The target is an RloB domain-containing protein from Candidatus Moranbacteria, possibly one domain of it, and the binder is a nanobody, a single antibody domain of 125 residues. Every structure and every outcome described here is a computational prediction; nothing has been measured in an assay.

Target sequence: MLKRKYQNKKWKKQKRTILFYGEGADEDVFLRYLNTIYGKHNINLRIKIKNGSGGAPDMVVKKAINYYGDFDARVVIIDTDRPKIEIEAARKMAKDSGVFLIENNPCLEALLLRILNVGKIIKNKKSEYYKKEFEKGHICERKRCNVDEYKKIFPKNILDNKRKEIEELNKIIGFMESKKLK

Starting design: QVQLVETGGGLVQAGGSLRLSCAASGRLSDLAIVAWFRQAPGTEREFVALIYRVGIATYADSVKGRFVISRDNDKNMAYLQMNSLKSEDTAIYYCGAGRATRRVSRKLEDTIAYWGQGTQVTVSS

The two are predicted to dock like this:
Amino acid sequence: MLKRKYQNKKWKKQKRTILFYGEGADEDVFLRYLNTIYGKHNINLRIKIKNGSGGAPDMVVKKAINYYGDFDARVVIIDTDRPKIEIEAARKMAKDSGVFLIENNPCLEALLLRILNVGKIIKNKKSEYYKKEFEKGHICERKRCNVDEYKKIFPKNILDNKRKEIEELNKIIGFMESKKLK
Amino acid sequence: QVQLVETGGGLVQAGGSLRLSCAASGRLSDLAIVAWFRQAPGTEREFVALIYRVGIATYADSVKGRFVISRDNDKNMAYLQMNSLKSEDTAIYYCGAGRATRRVSRKLEDTIAYWGQGTQVTVSS
Repeated sequence: MLKRKYQNKKWKKQKRTILFYGEGADEDVFLRYLNTIYGKHNINLRIKIKNGSGGAPDMVVKKAINYYGDFDARVVIIDTDRPKIEIEAARKMAKDSGVFLIENNPCLEALLLRILNVGKIIKNKKSEYYKKEFEKGHICERKRCNVDEYKKIFPKNILDNKRKEIEELNKIIGFMESKKLK
Repeated sequence: QVQLVETGGGLVQAGGSLRLSCAASGRLSDLAIVAWFRQAPGTEREFVALIYRVGIATYADSVKGRFVISRDNDKNMAYLQMNSLKSEDTAIYYCGAGRATRRVSRKLEDTIAYWGQGTQVTVSS
């Protein structure tokens, strides 16, 4: 039996919302920049970006789980430069709840340097090393980059190329695109 | 109301492959997640794989690299491709699906609104 189009049309017009929940303001700004490229052109999707105002990784995940709203997915981004017990608690909490966990190892700046393919990224360093290396080549006017500064550093063509190699980046962008026109 | 029916289970030798199918009676595109769980005799049901509406998936550590979940919203089908099967994979496999909700949830299984009846997978030595 053929279904009436008006039933399906109303149903298909619903916006879907995806929550991105980061550790702090730095993740928030980078996510908002990515959203301007990949998310804001999709009329069937809304991206909501929040952060936990810092704190331990397991608490960031807990706050994201408890964040009120109807979300198609909850994508939580944490740094791993914290005690192992906190990281493992975050992983267990995300797995148990079905929240999608993205880990920046050890921090956001390490991810950013991998995107820029700064050739000589030394592994297994502490977060301060990566923060200093990123600052050497990409000094922002304030303590943290704004969206316009990120646009200069990470143009779309670089992001499109590097997401093929960087799983974390590909997942963030993939959620924002929701690749289907709905 | 969405009904889910699993097919594709059966007997297979260790190292072999099976593809499970999950057919939905309603619009699969209405469902935020589709997941596979499994339960062996004498054990609790355990998570296997989850796929979001956008096609991004997560897996239990025990199956990562061997299993692939997918969904075809246009055909109202979800799939679990199981490769390199081991005797430990013997279980009843359940397809489940859930909607976006406003409630706080700390357990994925509690967000699953619709369950299939299960299909047996048996992996022989």

Residues are numbered sequentially along each chain shown, not by an antibody scheme. The starting design sits on the target with all three of its variable loops, CDR1 to CDR3. In CDR2, Y52, V54, I56 and T58 cover a largely hydrophobic patch around target F100 and F175, and the side chain of Y52 hydrogen-bonds to the backbone of target G98 and F100. R53 forms a salt bridge with target D72, although target R16, of like charge, is close by. In CDR3, R102 forms a salt bridge with target D70, V104 and R106 meet target N66, and L108 pairs backbone to backbone with target D96. A32 in CDR1 adds a small contact with target D72.

The first design carries V54L/R106G. In the starting design, V54 in CDR2 rests against target F175 and S178, while R106 in CDR3 hydrogen-bonds to target N66. Per the model, V54L/R106G probably impairs recognition of the target severely. The variant is not placed on the target with confidence, so its new contacts are unknown. Glycine has no side chain with which to replace the arginine's hydrogen bond, which may contribute. The starting design remains the reference.

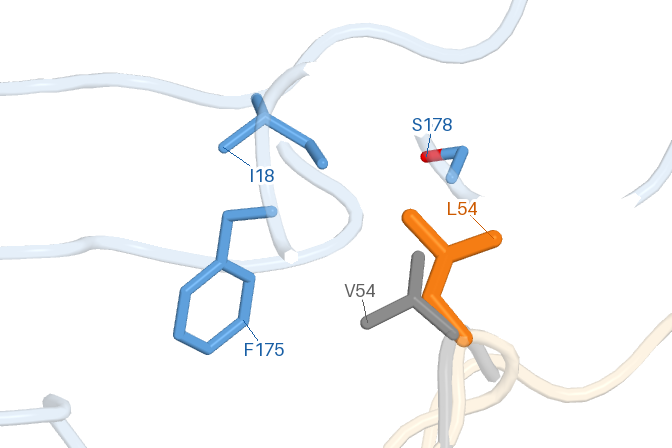
Close-up of V54L laid onto the earlier design's pose, with the old side chain gray, the new one orange and target residues I18, F175 and S178 blue. Dashes in these pictures mark polar contacts in a single prediction; the description keeps to bonds found in a majority of the models.

The next design combines V54I with A100F. V54 touches target F175 and S178, and A100, in CDR3, touches target D70 and F71. Where V54I/A100F is made, this binder's affinity is predicted to slip. I54 keeps both contacts and adds target L181, but F100 of the binder keeps only target F71, and the neighboring I56 loses target G174. The larger side chain at position 100 possibly fits less well beside D70. Neither replacement is carried forward.

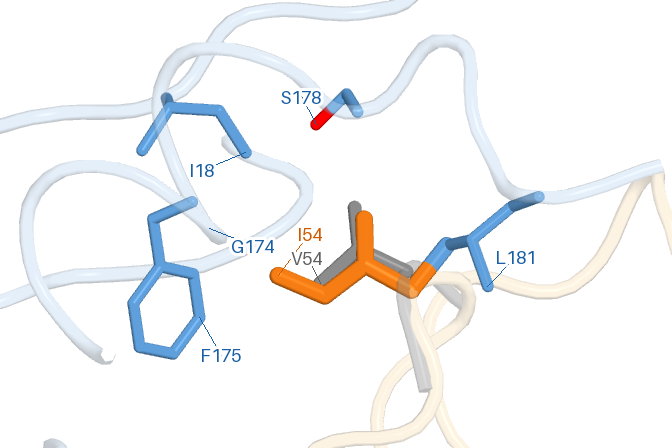
Close-up of V54I with target residues I18, G174, F175, S178 and L181.

A100I/K107Y returns to position 100 and adds a second CDR3 replacement. A100 lies against target D70 and F71; K107 has only marginal contact with target D96 and S97. If A100I/K107Y is made, binding to the target is likely to be poorer. I100 grazes target residues 70 to 74 without settling on any, and Y107 grazes D96. R106 gains a backbone hydrogen bond with target S97, but Y52 loses its hydrogen bond to the backbone of target F100, a plausible part of the cost. The starting design is still the best design so far.

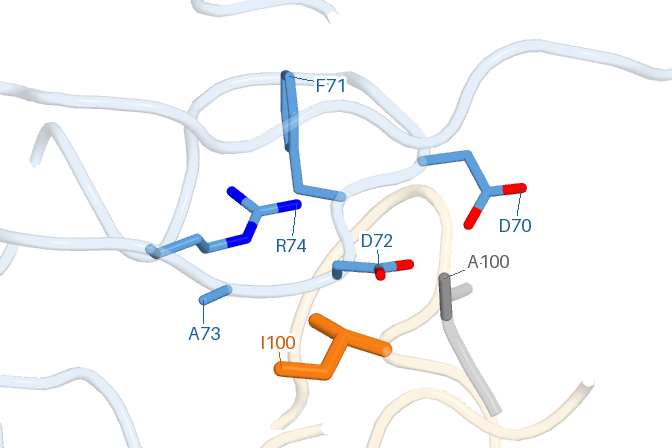
Close-up of A100I with target residues D70, F71, D72, A73 and R74.

R27E/Y52W changes one residue in CDR1 and one in CDR2. R27 has no steady contact with the target, whereas Y52 lies against target A73, F100 and F175 and hydrogen-bonds to the backbone of G98 and F100. Following R27E/Y52W, predicted binding to the target is greatly reduced. No reliable placement emerges for the variant. Tryptophan is bulkier than tyrosine and lacks its hydroxyl group, so it may not preserve the same combination of contacts. The effect of R27E cannot be separated, and both replacements are dropped.

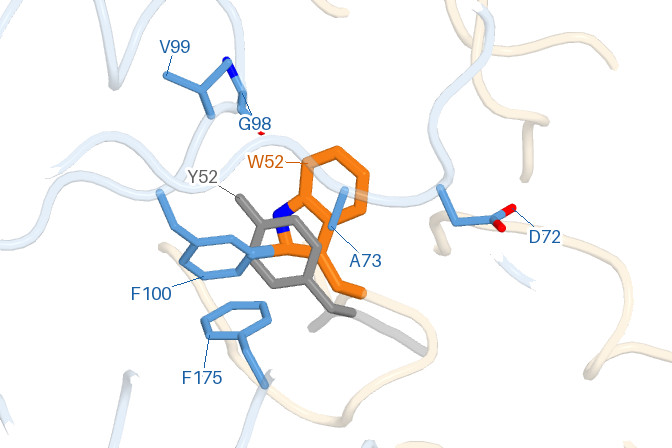
Close-up of Y52W with target residues D72, A73, G98, V99, F100 and F175.

V104L/R106Y changes two CDR3 residues that both meet target N66: V104 by contact, R106 through a hydrogen bond. Carrying V104L/R106Y, the binder is predicted to bind better than the running best. Y106 keeps the hydrogen bond to N66 and also lies against target K62, I65 and M93. L104 reaches target R74 and pairs backbone to backbone with I65, while L108 gains contact with target S97. R102 loses its close packing against target D70. An aromatic ring that also carries a hydroxyl probably suits this mixed surface, though the two replacements are not tested apart. Both are carried forward, and this is now the best design so far.

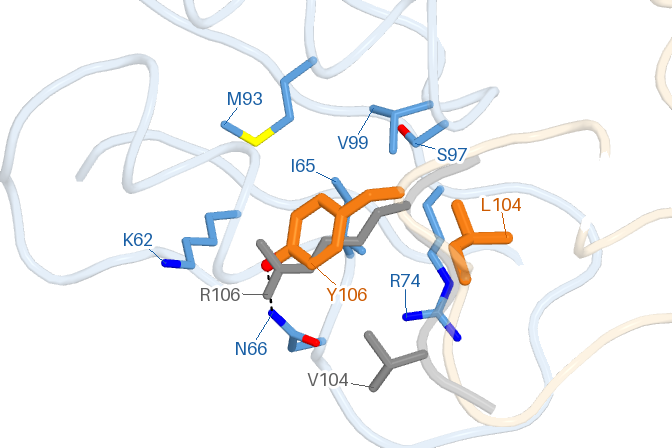
Close-up of R106Y and V104L with target residues K62, I65, N66, R74, M93, S97 and V99.

V54A/Y106I is built on that design. V54 still rests against target F175 and S178, and Y106 holds target K62, I65 and M93 as well as its hydrogen bond to N66. The complex between the target and the V54A/Y106I variant is predicted to bind far less tightly than the running best. The model gives no dependable pose. Isoleucine is hydrophobic but cannot make the side-chain hydrogen bond to N66, a likely loss; the smaller alanine may also matter. Neither is kept.

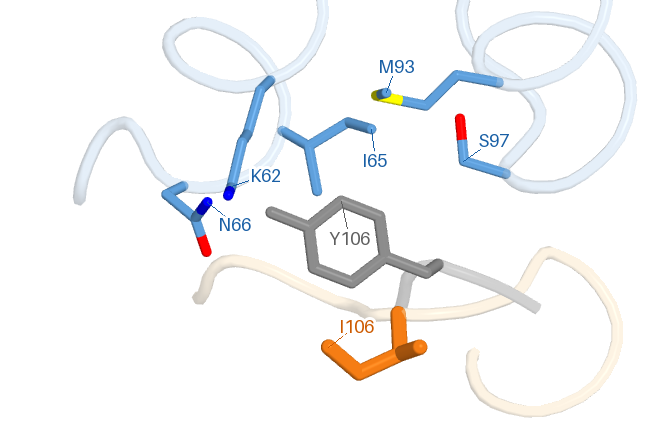
Close-up of Y106I laid onto the earlier design's pose, with target residues K62, I65, N66, M93 and S97.

Y106F/T111D makes a subtler change at position 106, removing only the hydroxyl from the residue that contacts target K62, I65 and M93 and hydrogen-bonds to N66. T111, later in CDR3, has no steady target contact. Per the model, Y106F/T111D probably impairs recognition of the target severely. The new contacts cannot be read with confidence. Phenylalanine keeps the ring but cannot make the tyrosine's hydrogen bond, which may explain part of the drop; T111D could also contribute. The best design so far is unchanged.

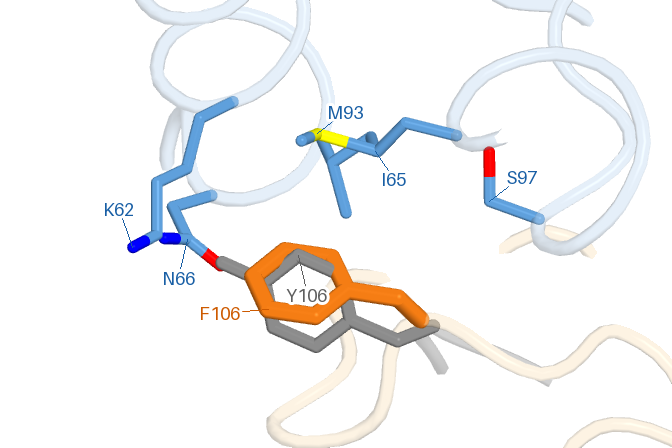
Close-up of Y106F with target residues K62, I65, N66, M93 and S97.

A32L/R103Y pairs a CDR1 replacement with one in CDR3. A32 touches target D72, and R103 lies against target N66. Where A32L/R103Y is made, this binder's affinity is predicted to slip a long way. The variant has no trustworthy pose, and the two modest contacts of the old residues do not explain so large a fall. The added bulk at position 32 may be one factor. Both positions revert.

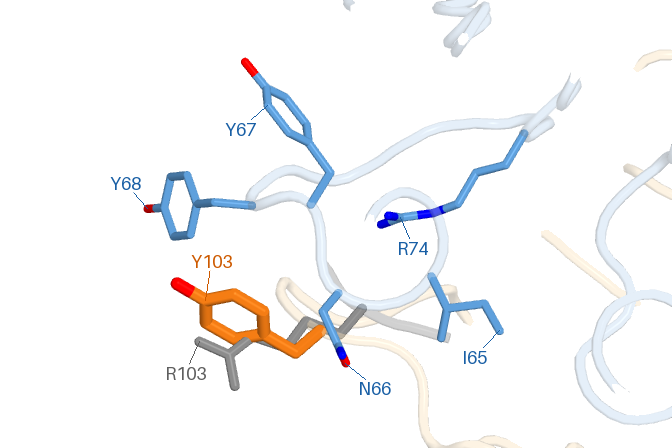
Close-up of R103Y with target residues I65, N66, Y67, Y68 and R74.

I56L/Y106Q touches both hydrophobic areas. I56, in CDR2, contacts target F100, K171, G174 and F175; Y106 contacts K62, I65 and M93 and hydrogen-bonds to N66. If I56L/Y106Q is made, binding to the target is likely to be much poorer. L56 exchanges target G174 for L181 and keeps the rest, but Q106 is left with a marginal contact to D96. Elsewhere, A100 loses target D70, and R102 loses backbone hydrogen bonds to G69 and R74. Glutamine is polar but has no ring to cover the hydrophobic residues, a probable weakness. The pair is set aside.

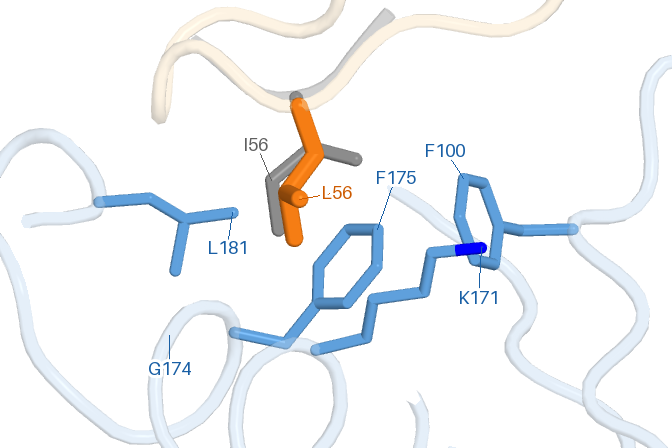
Close-up of I56L with target residues F100, K171, G174, F175 and L181.

I56V/L108P again changes position 56, where isoleucine contacts target F100, K171, G174 and F175. L108, in CDR3, pairs backbone to backbone with target D96 and touches S97. Following I56V/L108P, predicted binding to the target is greatly reduced. The model does not settle on a pose. Proline restricts the backbone and may disturb the pairing with D96, while valine offers less surface than isoleucine; which matters more is unknown. The best design so far stands.

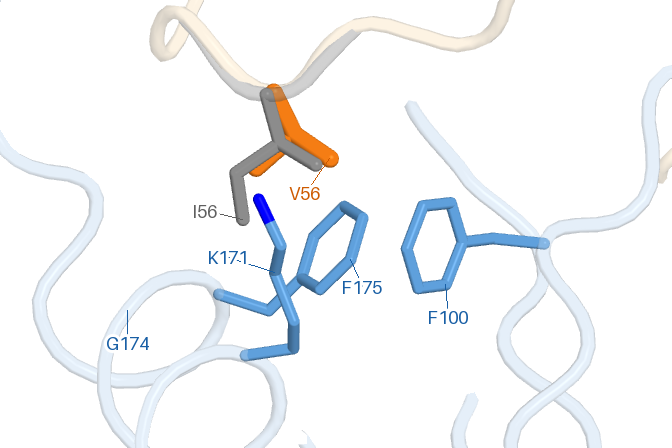
Close-up of I56V laid onto the earlier design's pose, with target residues F100, K171, G174 and F175.

I51F/S105A alters two residues that do little at the interface directly. I51, in CDR2, has no steady target contact, and S105, in CDR3, only brushes target S97. Carrying I51F/S105A, the binder is predicted to bind far worse than the running best. Its placement is uncertain, and the earlier contacts do not account for the size of the loss. The larger phenylalanine might disturb the binder's own loop, but this remains a guess. Neither replacement is retained.

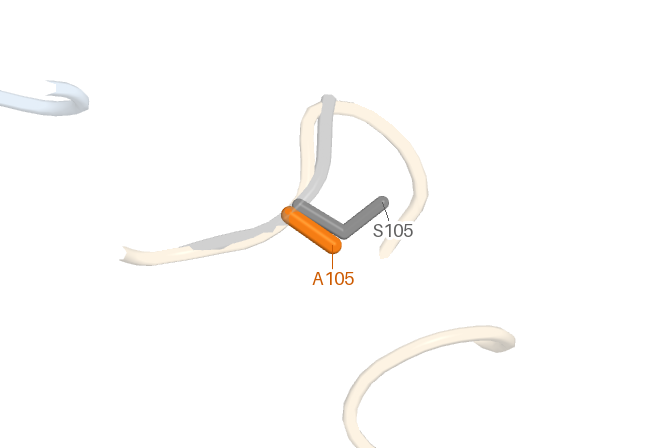
Close-up of S105A, with no target residue close enough to be drawn.

I33F/R102I combines a near-silent CDR1 position with a busy CDR3 one. I33 has only slight contact with target D72. R102 lies against target Y68 and hydrogen-bonds to it, and its backbone hydrogen-bonds to target G69, D70 and R74. The complex between the target and the I33F/R102I variant is predicted to bind far less tightly than the running best. No confident contacts can be assigned. Isoleucine has neither the charge nor the hydrogen-bonding side chain of arginine, a likely disadvantage beside Y68 and acidic D70. I33F may add to the loss, and both are discarded.

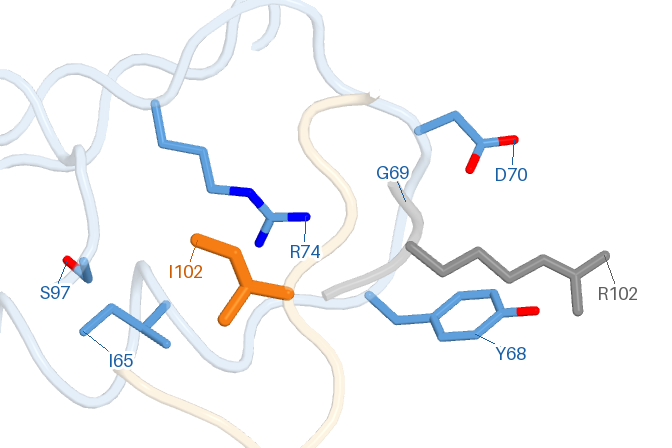
Close-up of R102I laid onto the earlier design's pose, with target residues I65, Y68, G69, D70, R74 and S97.

V54S/A100P revisits two positions. V54 rests against target F175 and S178, and A100 against D70 and F71. Per the model, V54S/A100P probably impairs recognition of the target severely. The variant's pose is unreliable. Serine is smaller and more polar than valine, so it probably covers F175 less well, but the rigid proline is an equally possible cause. The running best keeps V54 and A100.

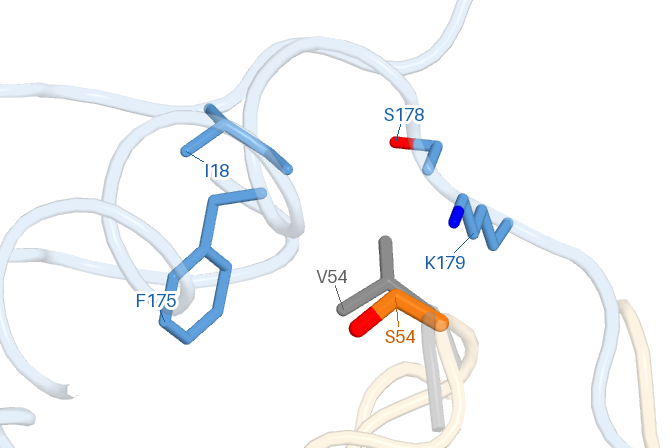
Close-up of V54S laid onto the earlier design's pose, with target residues I18, F175, S178 and K179.

R53N/L104S replaces one residue in CDR2 and one in CDR3. R53 forms a salt bridge with target D72 while lying against R16; L104 touches target R74 and pairs backbone to backbone with I65. Where R53N/L104S is made, this binder's affinity is predicted to slip a long way. N53 makes only faint contact with target R16, D72 and K180, and S104 with N66. R102 also loses its hydrogen bonds to Y68, G69 and R74. Uncharged asparagine cannot form the salt bridge with D72, probably one part of the loss. Both replacements are rejected.

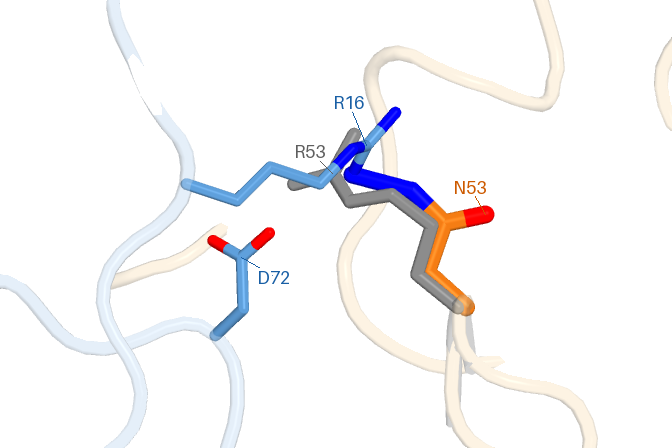
Close-up of R53N with target residues R16 and D72.

Y52V/R102M changes two heavily engaged residues. Y52 contacts target A73, F100 and F175 and hydrogen-bonds to the backbone of G98 and F100; R102 contacts and hydrogen-bonds to Y68, with further backbone hydrogen bonds to G69, D70 and R74. If Y52V/R102M is made, binding to the target is likely to be much poorer. The model finds no secure pose. Valine lacks the ring and hydroxyl of tyrosine, and methionine lacks the charge of arginine, so either change could plausibly be costly. The best design so far is still the one with V104L/R106Y.

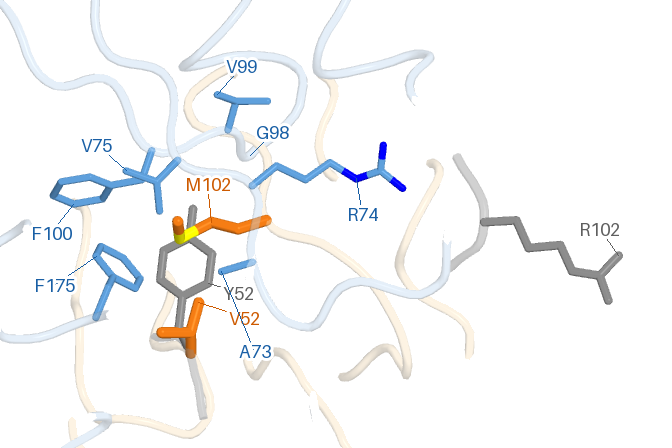
Close-up of R102M and Y52V laid onto the earlier design's pose, with target residues A73, R74, V75, G98, V99, F100 and F175.

G98R/T111D alters two CDR3 residues, neither of which has a steady contact with the target. Following G98R/T111D, predicted binding to the target is enhanced. The new side chains themselves do little: R98 makes slight contact with target F71, and D111 with S97. R102, however, now lies against target G69 and D70, while L104 loses its backbone pairing with I65 and L108 its contact with S97. The firmer seat of R102 may help, but the contacts do not fully explain the gain, and the two replacements are not separated. Both are carried forward.

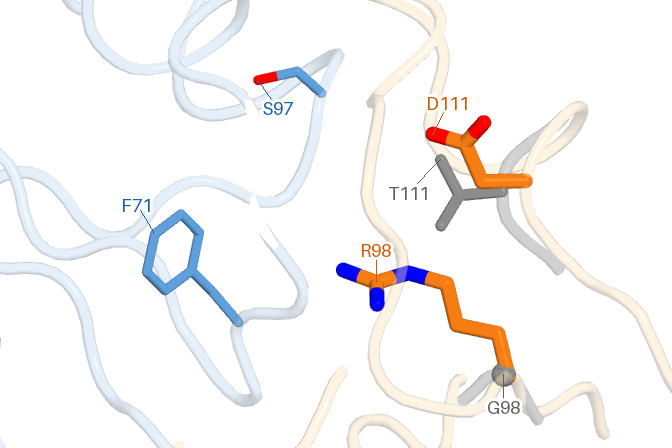
Close-up of G98R and T111D with target residues F71 and S97.

The overall best design therefore carries G98R, V104L, R106Y and T111D, and is predicted to bind far better than the starting design.

Final design: QVQLVETGGGLVQAGGSLRLSCAASGRLSDLAIVAWFRQAPGTEREFVALIYRVGIATYADSVKGRFVISRDNDKNMAYLQMNSLKSEDTAIYYCGARRATRRLSYKLEDDIAYWGQGTQVTVSS

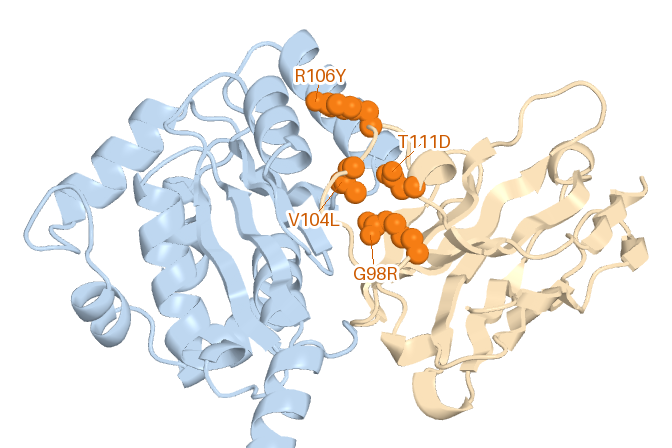
The whole final complex, with the target pale blue, the binder pale orange and the side chains that differ from the start shown as orange spheres.

In broad terms, the predictions favor a binder that covers two hydrophobic areas of this target and meets the acidic stretch between them with positive charge. Around target F100 and F175, they favor Y52, V54 and I56. No replacement tried at these positions improves the design, whether larger or smaller, although each was tested alongside another change. Y52 offers both a ring and a side-chain hydrogen bond to the target's backbone.

Around target K62, I65, N66 and M93, position 106 appears to want tyrosine, which combines aromatic contact with a hydrogen bond. Designs with glycine, isoleucine, phenylalanine or glutamine there all do far worse, again with a partner change in each. Leucine at 104 belongs to the improved pair, but its own share is unknown.

Facing target D70 and D72, arginine at 102 and 53 is favored, and uncharged replacements are best avoided. A small residue at 100 also seems preferable, since phenylalanine, isoleucine and proline all accompany weaker predictions. Proline at 108 is a risk where the backbone pairs with D96. Finally, residues with little direct contact still deserve care: I51F/S105A accompanies a large predicted loss, G98R/T111D a gain, and the contacts explain neither completely.